Side-chain substitutions in a minibinder against an SRPBCC family protein

The target is an SRPBCC family protein from Actinomycetes, possibly a single domain of it.

Target sequence: MIEVTRNVPVEPEHVFAVLADGWSFAGWVVGASHIRAVDEGWPEVGTRIHHSVGPWPAAIEDVTTVTAMRPNAAITLDARLWPVGAARVEITLRPSPGGGTHVVMAEEVVRGLGRLAPGALQALLLKPRNDESLRRLEAIAVGRVRQPHPPASG

Starting binder, 82 residues: DPEIEYIVEIEILDEDGEILSVDTRRIKVKNVVELAIKILEMVFKTVLSVPTDDDRLLVKVWVYDKDGKFLDYDYTYVRLNN

Computed backbone of the complex, before any changes:
Amino acid sequence: MIEVTRNVPVEPEHVFAVLADGWSFAGWVVGASHIRAVDEGWPEVGTRIHHSVGPWPAAIEDVTTVTAMRPNAAITLDARLWPVGAARVEITLRPSPGGGTHVVMAEEVVRGLGRLAPGALQALLLKPRNDESLRRLEAIAVGRVRQPHPPASG
Amino acid sequence: DPEIEYIVEIEILDEDGEILSVDTRRIKVKNVVELAIKILEMVFKTVLSVPTDDDRLLVKVWVYDKDGKFLDYDYTYVRLNN
Repeated sequence: MIEVTRNVPVEPEHVFAVLADGWSFAGWVVGASHIRAVDEGWPEVGTRIHHSVGPWPAAIEDVTTVTAMRPNAAITLDARLWPVGAARVEITLRPSPGGGTHVVMAEEVVRGLGRLAPGALQALLLKPRNDESLRRLEAIAVGRVRQPHPPASG
Repeated sequence: DPEIEYIVEIEILDEDGEILSVDTRRIKVKNVVELAIKILEMVFKTVLSVPTDDDRLLVKVWVYDKDGKFLDYDYTYVRLNN
């Protein structure tokens, strides 16, 4: 498993709300470009995000599937990226003692050509990509909390 | 940097399962990331050149080492008009 971590200055439920918004996937996951569909019930186990990548007018169609989930605490994904293969991605959220969330994102290539890469090469490629994905996840989660309030009751 | 040679076979099928194209090449790359990029290049060049009315093609890819030993197989769908 290749791990990256980030401390995010909002509570776990706000971070998880972005993970639970399947349509936001292209906005934070580096390498995702177009969401075609999100299964009803995302992120329940077995639901999928249907995504595409490629230059117009052709696009490779792929899926990402939830394989495990604990509300506000964790999600595990089987993420396809053809022709490299598929990776297991585990994201865990722990409340930080001073407030906010300690996010851990762990990834391992489990199928396909990517398994042929040495572990050091996998780390070199995955860590910067996943660091950036967590930065984007933070930006969306923080931005959603700090947007202008809806009509307030107080 | 030493290069590694792979044999790659790409088969493209229409929606009825008819084979539209078969392409086999020897590819020399520095690592599997470069191999994946070359495979994508081959696939997009081929699917954009195949005369078809279909808007979705099935692409199958086999990868072998330089001596013909099987390494990997995968497939995907490629949409031509989104």

The target's site includes a strand around Ile60 and Glu61, a loop carrying Trp82 and Pro83, and a largely helical stretch from Leu113 to Leu125. The binder meets it mainly with its first helix and its third and fourth strands. Every structure and binding outcome here comes from computation, not measurement. Each variant is made from, and compared with, the incumbent, the best design so far.

1. Phe44 to Tyr with Asp72 to Glu leaves predicted affinity about the same. On the helix, Tyr44 keeps the target's Pro55 and Ala58 but loses Ile60. On the fourth strand, Glu72 trades packing against target Leu113 for a salt bridge with Arg115 and a hydrogen bond to the Gly112 backbone. Gains and losses may cancel, and the starting design stays.

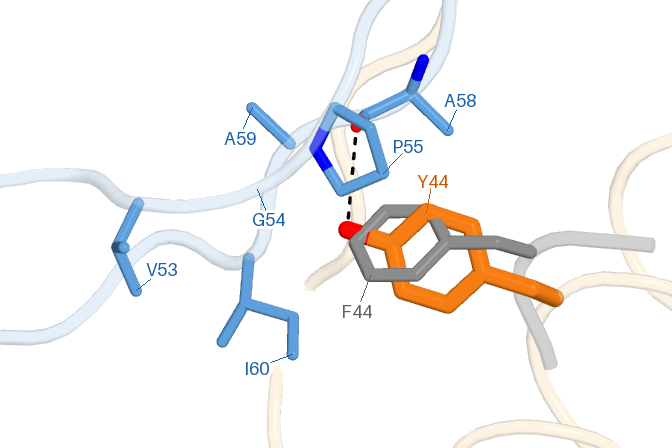
Phe44 to Tyr near Pro55, Ala58 and Ile60, with the old side chain gray, the new one orange and target residues blue. Only one of the repeated predictions is pictured each time, with dashes for its possible hydrogen bonds; only those that persist from model to model count as bonds in the text.

2. Asp72 to Phe and Thr76 to Phe lower predicted affinity. Phe72 adds contacts with the target's Arg115 and Leu116, but Phe76 lacks the hydroxyl that bonded to the backbone of target Glu61. The binder's helix also loses contacts with Pro83 and Ala117, suggesting that the added bulk disturbs the fit.

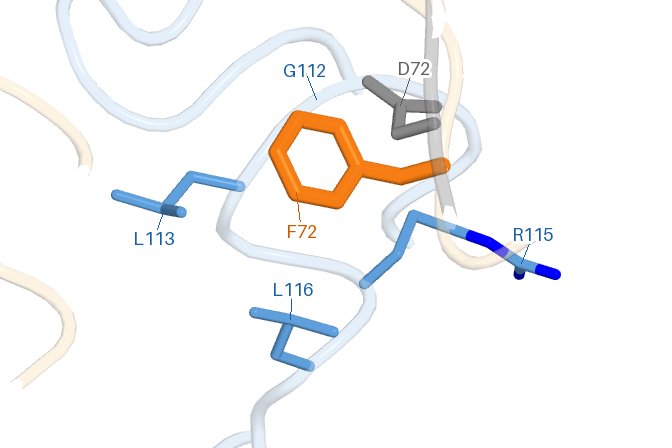
Asp72 to Phe beside target Gly112, Leu113, Arg115 and Leu116.

3. With Asp74 to Glu and Tyr75 to Pro, predicted affinity is essentially unchanged, and neither is kept. Position 74 gives up its salt bridge with target Arg80, while a backbone hydrogen bond to Trp82 shifts from binder position 75 to 74. The fourth strand seems to tolerate this rearrangement.

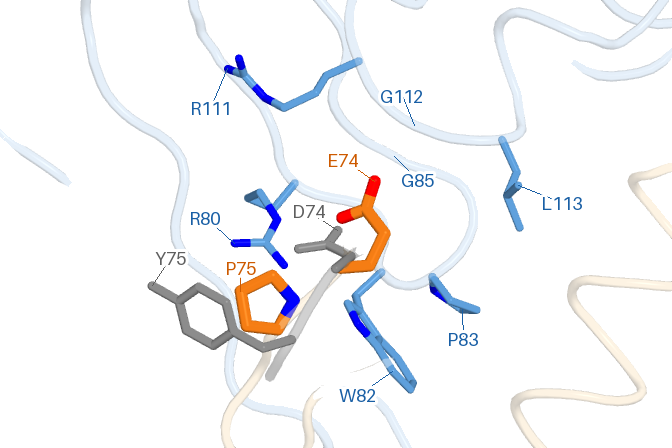
Asp74 to Glu and Tyr75 to Pro near target Arg80 and Trp82.

4. Val63 to Ile, Asp74 to Glu and Leu80 to Gln give lower predicted affinity. Previously, Val63 lay against target Leu113, Asp74 paired with Arg80, and Leu80 only grazed Pro57 and Ala58. The variant cannot be placed reliably on the target, so its contacts offer no explanation.

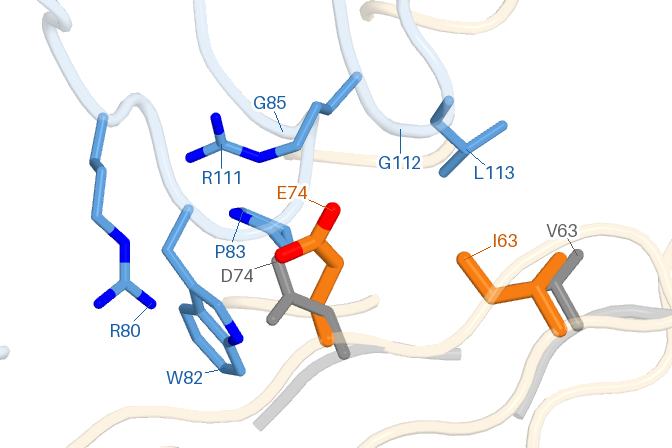
Asp74 to Glu and Val63 to Ile with target Arg80, Trp82 and Leu113.

5. Val33 to Phe and Val43 to Met raise predicted affinity, making this variant the incumbent. Val33 reached only the target's Leu125, whereas the aromatic ring also covers Val84, Ala117 and Leu121. Met43 keeps target Trp82 and extends to Ile60. Both larger helix residues plausibly fill hydrophobic space that valine left open, though their contributions cannot be separated.

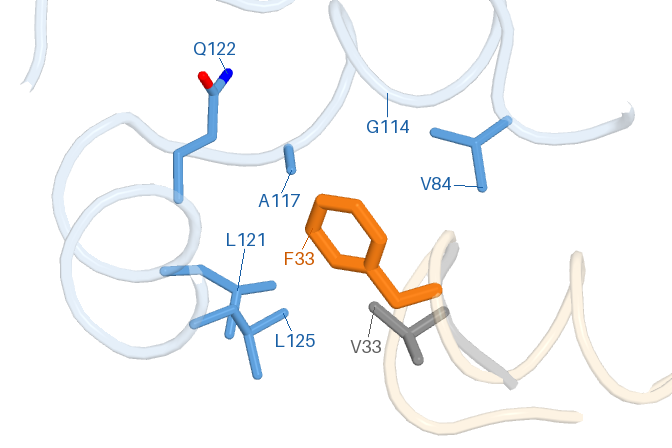
Val33 to Phe among target Val84, Ala117, Leu121 and Leu125.

6. After Leu40 to Lys and Tyr75 to Pro, predicted affinity is higher, and both carry forward. Leu40 touched the target's Trp82 and Pro83, while lysine lies against Ile60, probably through its hydrocarbon stem. Pro75 keeps the backbone hydrogen bond to target Arg80, and binder Asp74 gains one to Trp82. Proline brought no net gain in variant 3, so lysine or the changed surroundings may matter here.

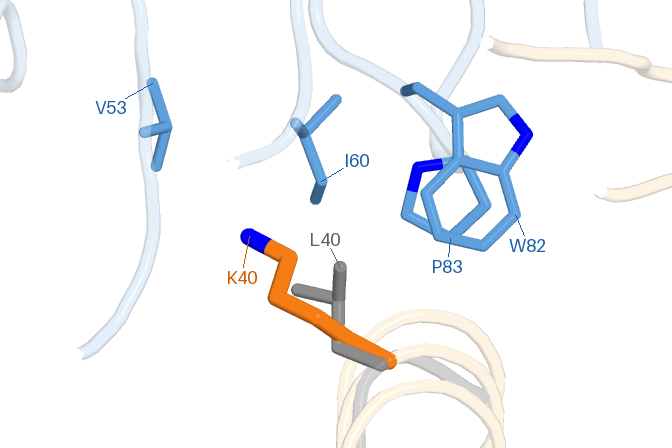
Leu40 to Lys near target Ile60, Trp82 and Pro83.

7. Lys66 to Glu, Asp74 to Asn and Thr76 to Phe make predicted affinity far lower. Loop position 66 has no lasting target contact either way. Asn74 hydrogen-bonds to target Arg80 but lets go of Trp82. Phe76 retains Ile60 and Trp82, yet the binder's Ile39 and Lys40 lose packing. As in variant 2, a ring at 76 may crowd the helix away.

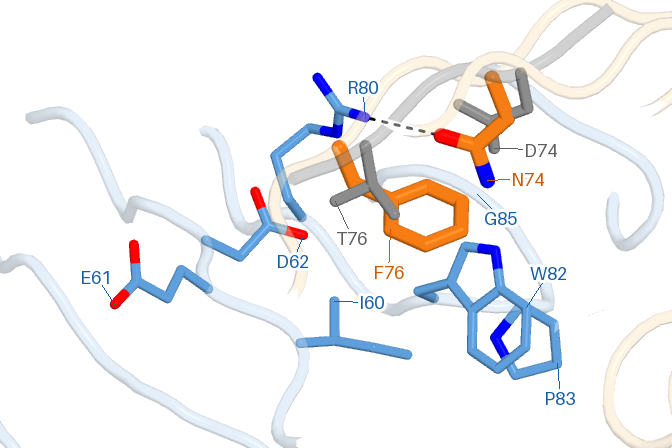
Thr76 to Phe and Asp74 to Asn near target Ile60, Arg80 and Trp82.

8. With Asn31 to Val, Phe44 to Val and Val63 to Ser, predicted affinity is much lower. Position 31 loses target Leu121, and Val44 no longer reaches Pro55, Ala58 or Ile60. Ser63 still meets Leu113, but offers a polar group to a greasy neighbor. Losing the ring is a likely cause, though any of the three could contribute.

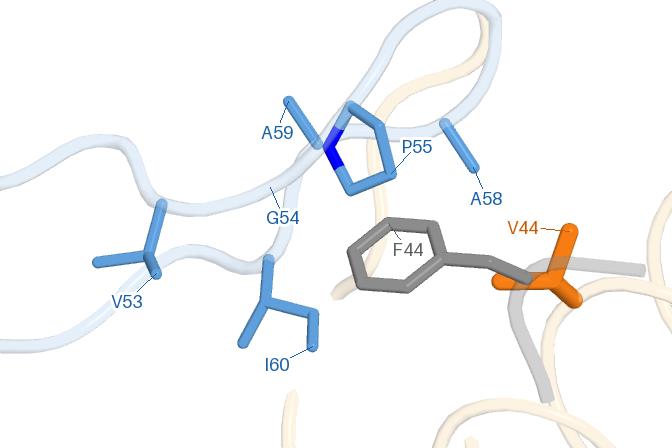
Phe44 to Val opposite target Pro55, Ala58 and Ile60.

9. Asp72 to Val plus Asn81 to Glu yields higher predicted affinity and a new incumbent. Valine touches the same target residues, Gly112 and Leu113, probably suiting that nonpolar surface better than a carboxylate, and binder Leu71 now reaches Leu116. Glu81 keeps the backbone pairing with target Pro57 and adds a hydrogen bond to Trp56.

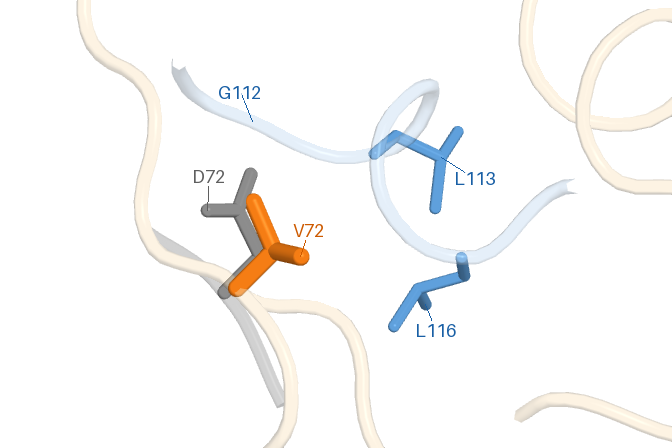
Asp72 to Val beside target Gly112, Leu113 and Leu116.

10. Met43 to Val and Arg56 to Val lead to lower predicted affinity. The shorter residue at 43 loses target Ile60, position 56 loses its salt bridge with Glu61, and the binder's Val59 and Val61 slip off Trp82. Either substitution could be responsible.

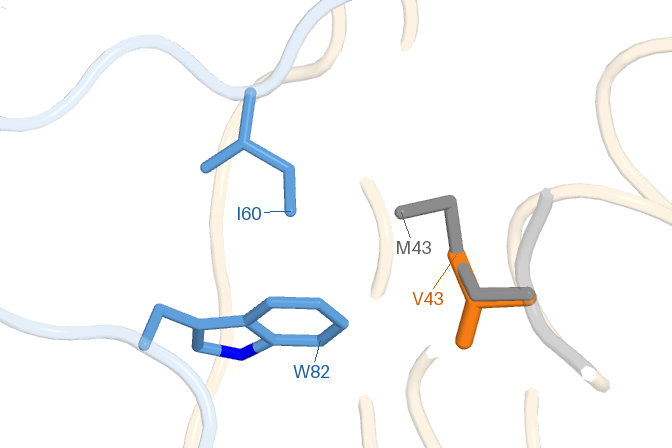
Met43 to Val next to target Ile60 and Trp82.

11. For Ala36 to Ser with Tyr77 to Phe, predicted affinity is lower. The contacts do not explain it: position 36 still meets target Pro83 and Val84, and 77 still pairs with the Glu61 backbone. Adding a hydroxyl in a nonpolar spot, or removing the tyrosine's, might carry a cost.

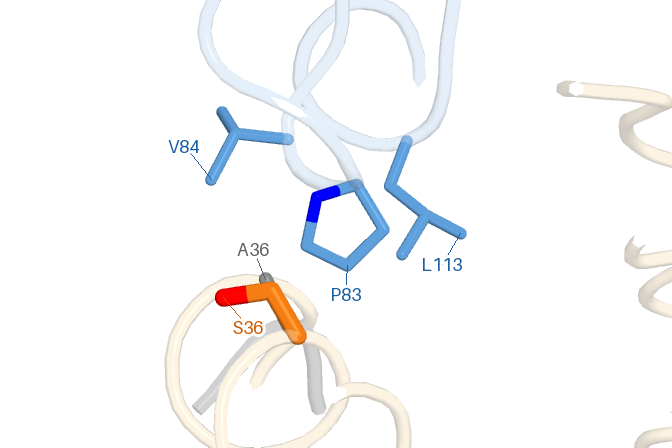
Ala36 to Ser near target Pro83, Val84 and Leu113.

12. Asp1 to Pro, Met42 to Trp and Val61 to Ala give higher predicted affinity, and all enter the incumbent. Positions 1 and 42 have no stable target contact before or after, and Ala61 only brushes the target's Trp82, where valine was packed. Binder Phe33 gains Gln122 and Phe44 gains Ala59, hinting at an indirect adjustment, but the cause is unclear.

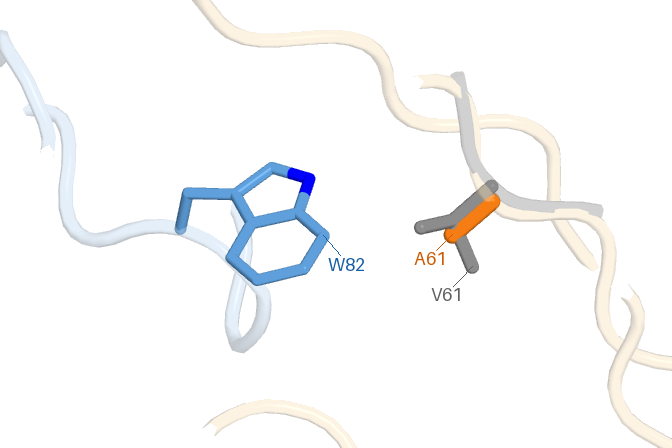
Val61 to Ala beside target Trp82.

13. Leu35 to Trp and Met43 to Ile send predicted affinity far lower. Trp35 keeps target Leu113 and adds packing and a hydrogen bond at Pro83, but Ile43 misses Ile60. Binder Asn31 also loses Leu121, and Val32 loses Leu113 and Leu116, as though the large ring displaces the start of the helix.

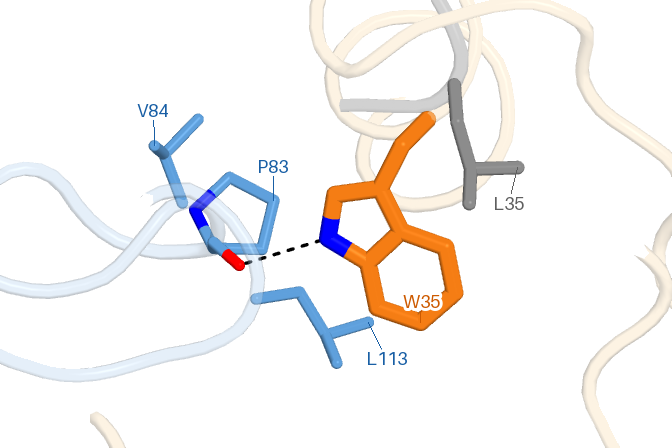
Leu35 to Trp near target Pro83, Val84 and Leu113.

14. Ala36 to Trp with Asp74 to Leu results in much lower predicted affinity. Both touch more of the target, Trp36 adding Val84 and Leu74 adding Gly112 and Leu113. However, binder Phe33 loses Val84 and Gly114, and Asn31 loses Leu121. The new contacts appear to come at the expense of established ones.

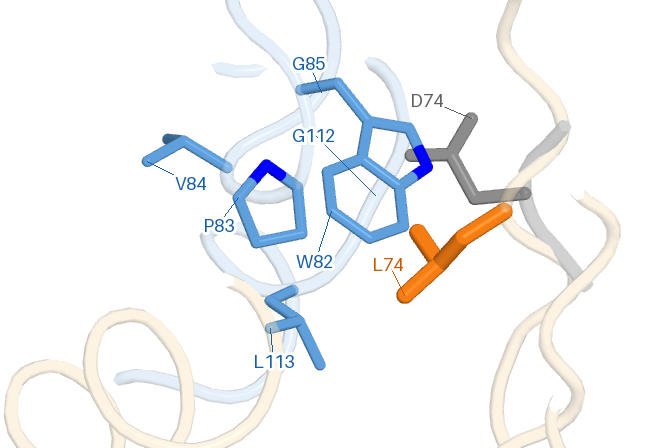
Asp74 to Leu among target Trp82, Gly112 and Leu113.

15. With Lys40 to Pro, Val72 to Ile and Pro75 to Ser, predicted affinity is far lower. Position 40 exchanges target Ile60 and Pro83 for Trp82, Ile72 adds Val84, and Ser75 keeps the backbone bond to Arg80. Proline often distorts a helix, which could explain why the binder's Phe33, Leu35 and Ala36 all lose contacts.

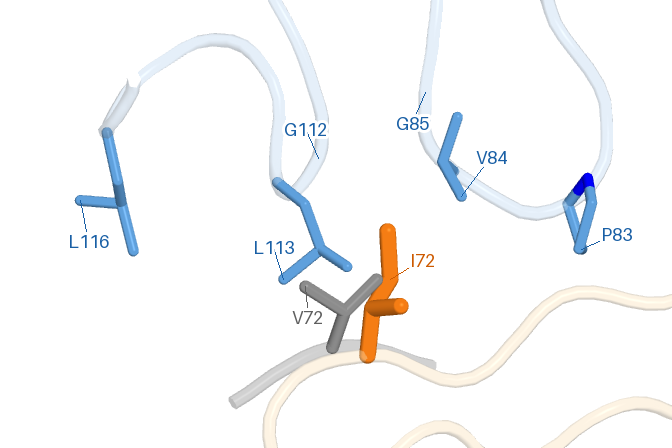
Val72 to Ile near target Val84, Gly112 and Leu113.

16. Ala36 to Gly and Val72 to Ile lower predicted affinity sharply. Ile72 adds target Leu116, but without its methyl group position 36 scarcely reaches Pro83. Glycine may also loosen the helix. Since Ile72 appears in variant 15 too, it may share the blame.

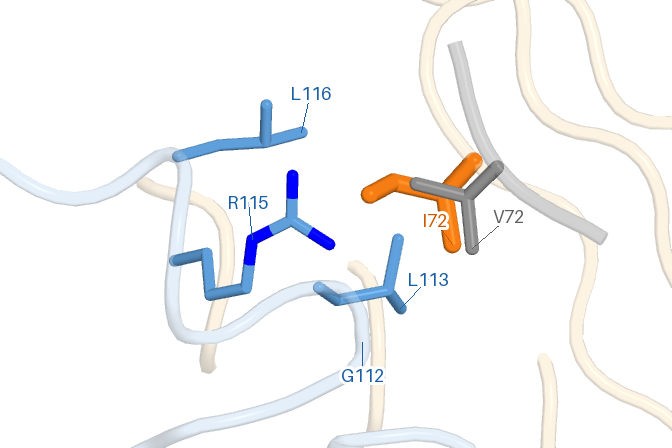
Val72 to Ile beside target Gly112, Leu113 and Leu116.

The best design overall is variant 12, which also carries the substitutions of variants 5, 6 and 9. Its predicted affinity is far higher than the starting binder's, and its interface is modelled with confidence.

Final sequence: PPEIEYIVEIEILDEDGEILSVDTRRIKVKNVFELAIKIKEWMFKTVLSVPTDDDRLLVKAWVYDKDGKFLVYDPTYVRLEN

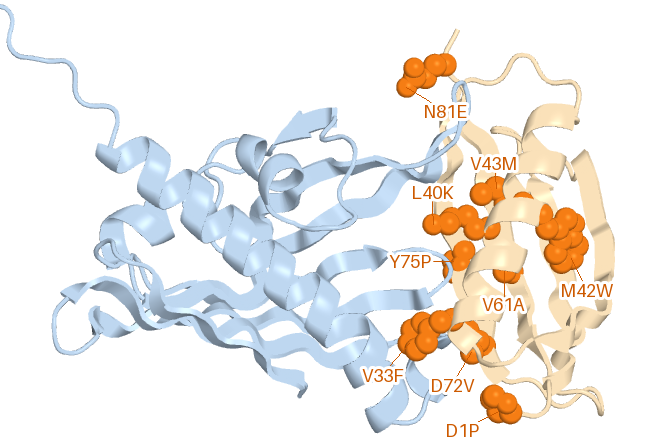
The final complex, with the target pale blue, the binder pale orange and side chains that differ from the start as orange spheres.

The predictions favor a largely hydrophobic helix face on the binder: an aromatic ring at 33 against the target's Val84, Leu121 and Leu125, another at 44 over Pro55, Ala58 and Ile60, and a long, flexible methionine at 43 spanning Ile60 and Trp82. Around target Pro83, they favor alanine at 36, alongside Ile39 and Lys40.

On the binder's fourth strand, they favor valine at 72 against target Leu113, aspartate at 74 and a compact threonine at 76 beside Trp82. Backbone hydrogen bonds from binder positions 74, 75, 77, 79 and 81 run along the target's Trp82, Arg80, Glu61, Ala59 and Pro57.

The predictions argue against large rings at binder positions 35, 36 and 76, serine or glycine at 36, short branched residues at 43 or 44, proline at 40 and possibly isoleucine at 72. Because every variant combines substitutions, these preferences remain inferences. Extra contacts at one position tend not to help when neighboring residues lose theirs.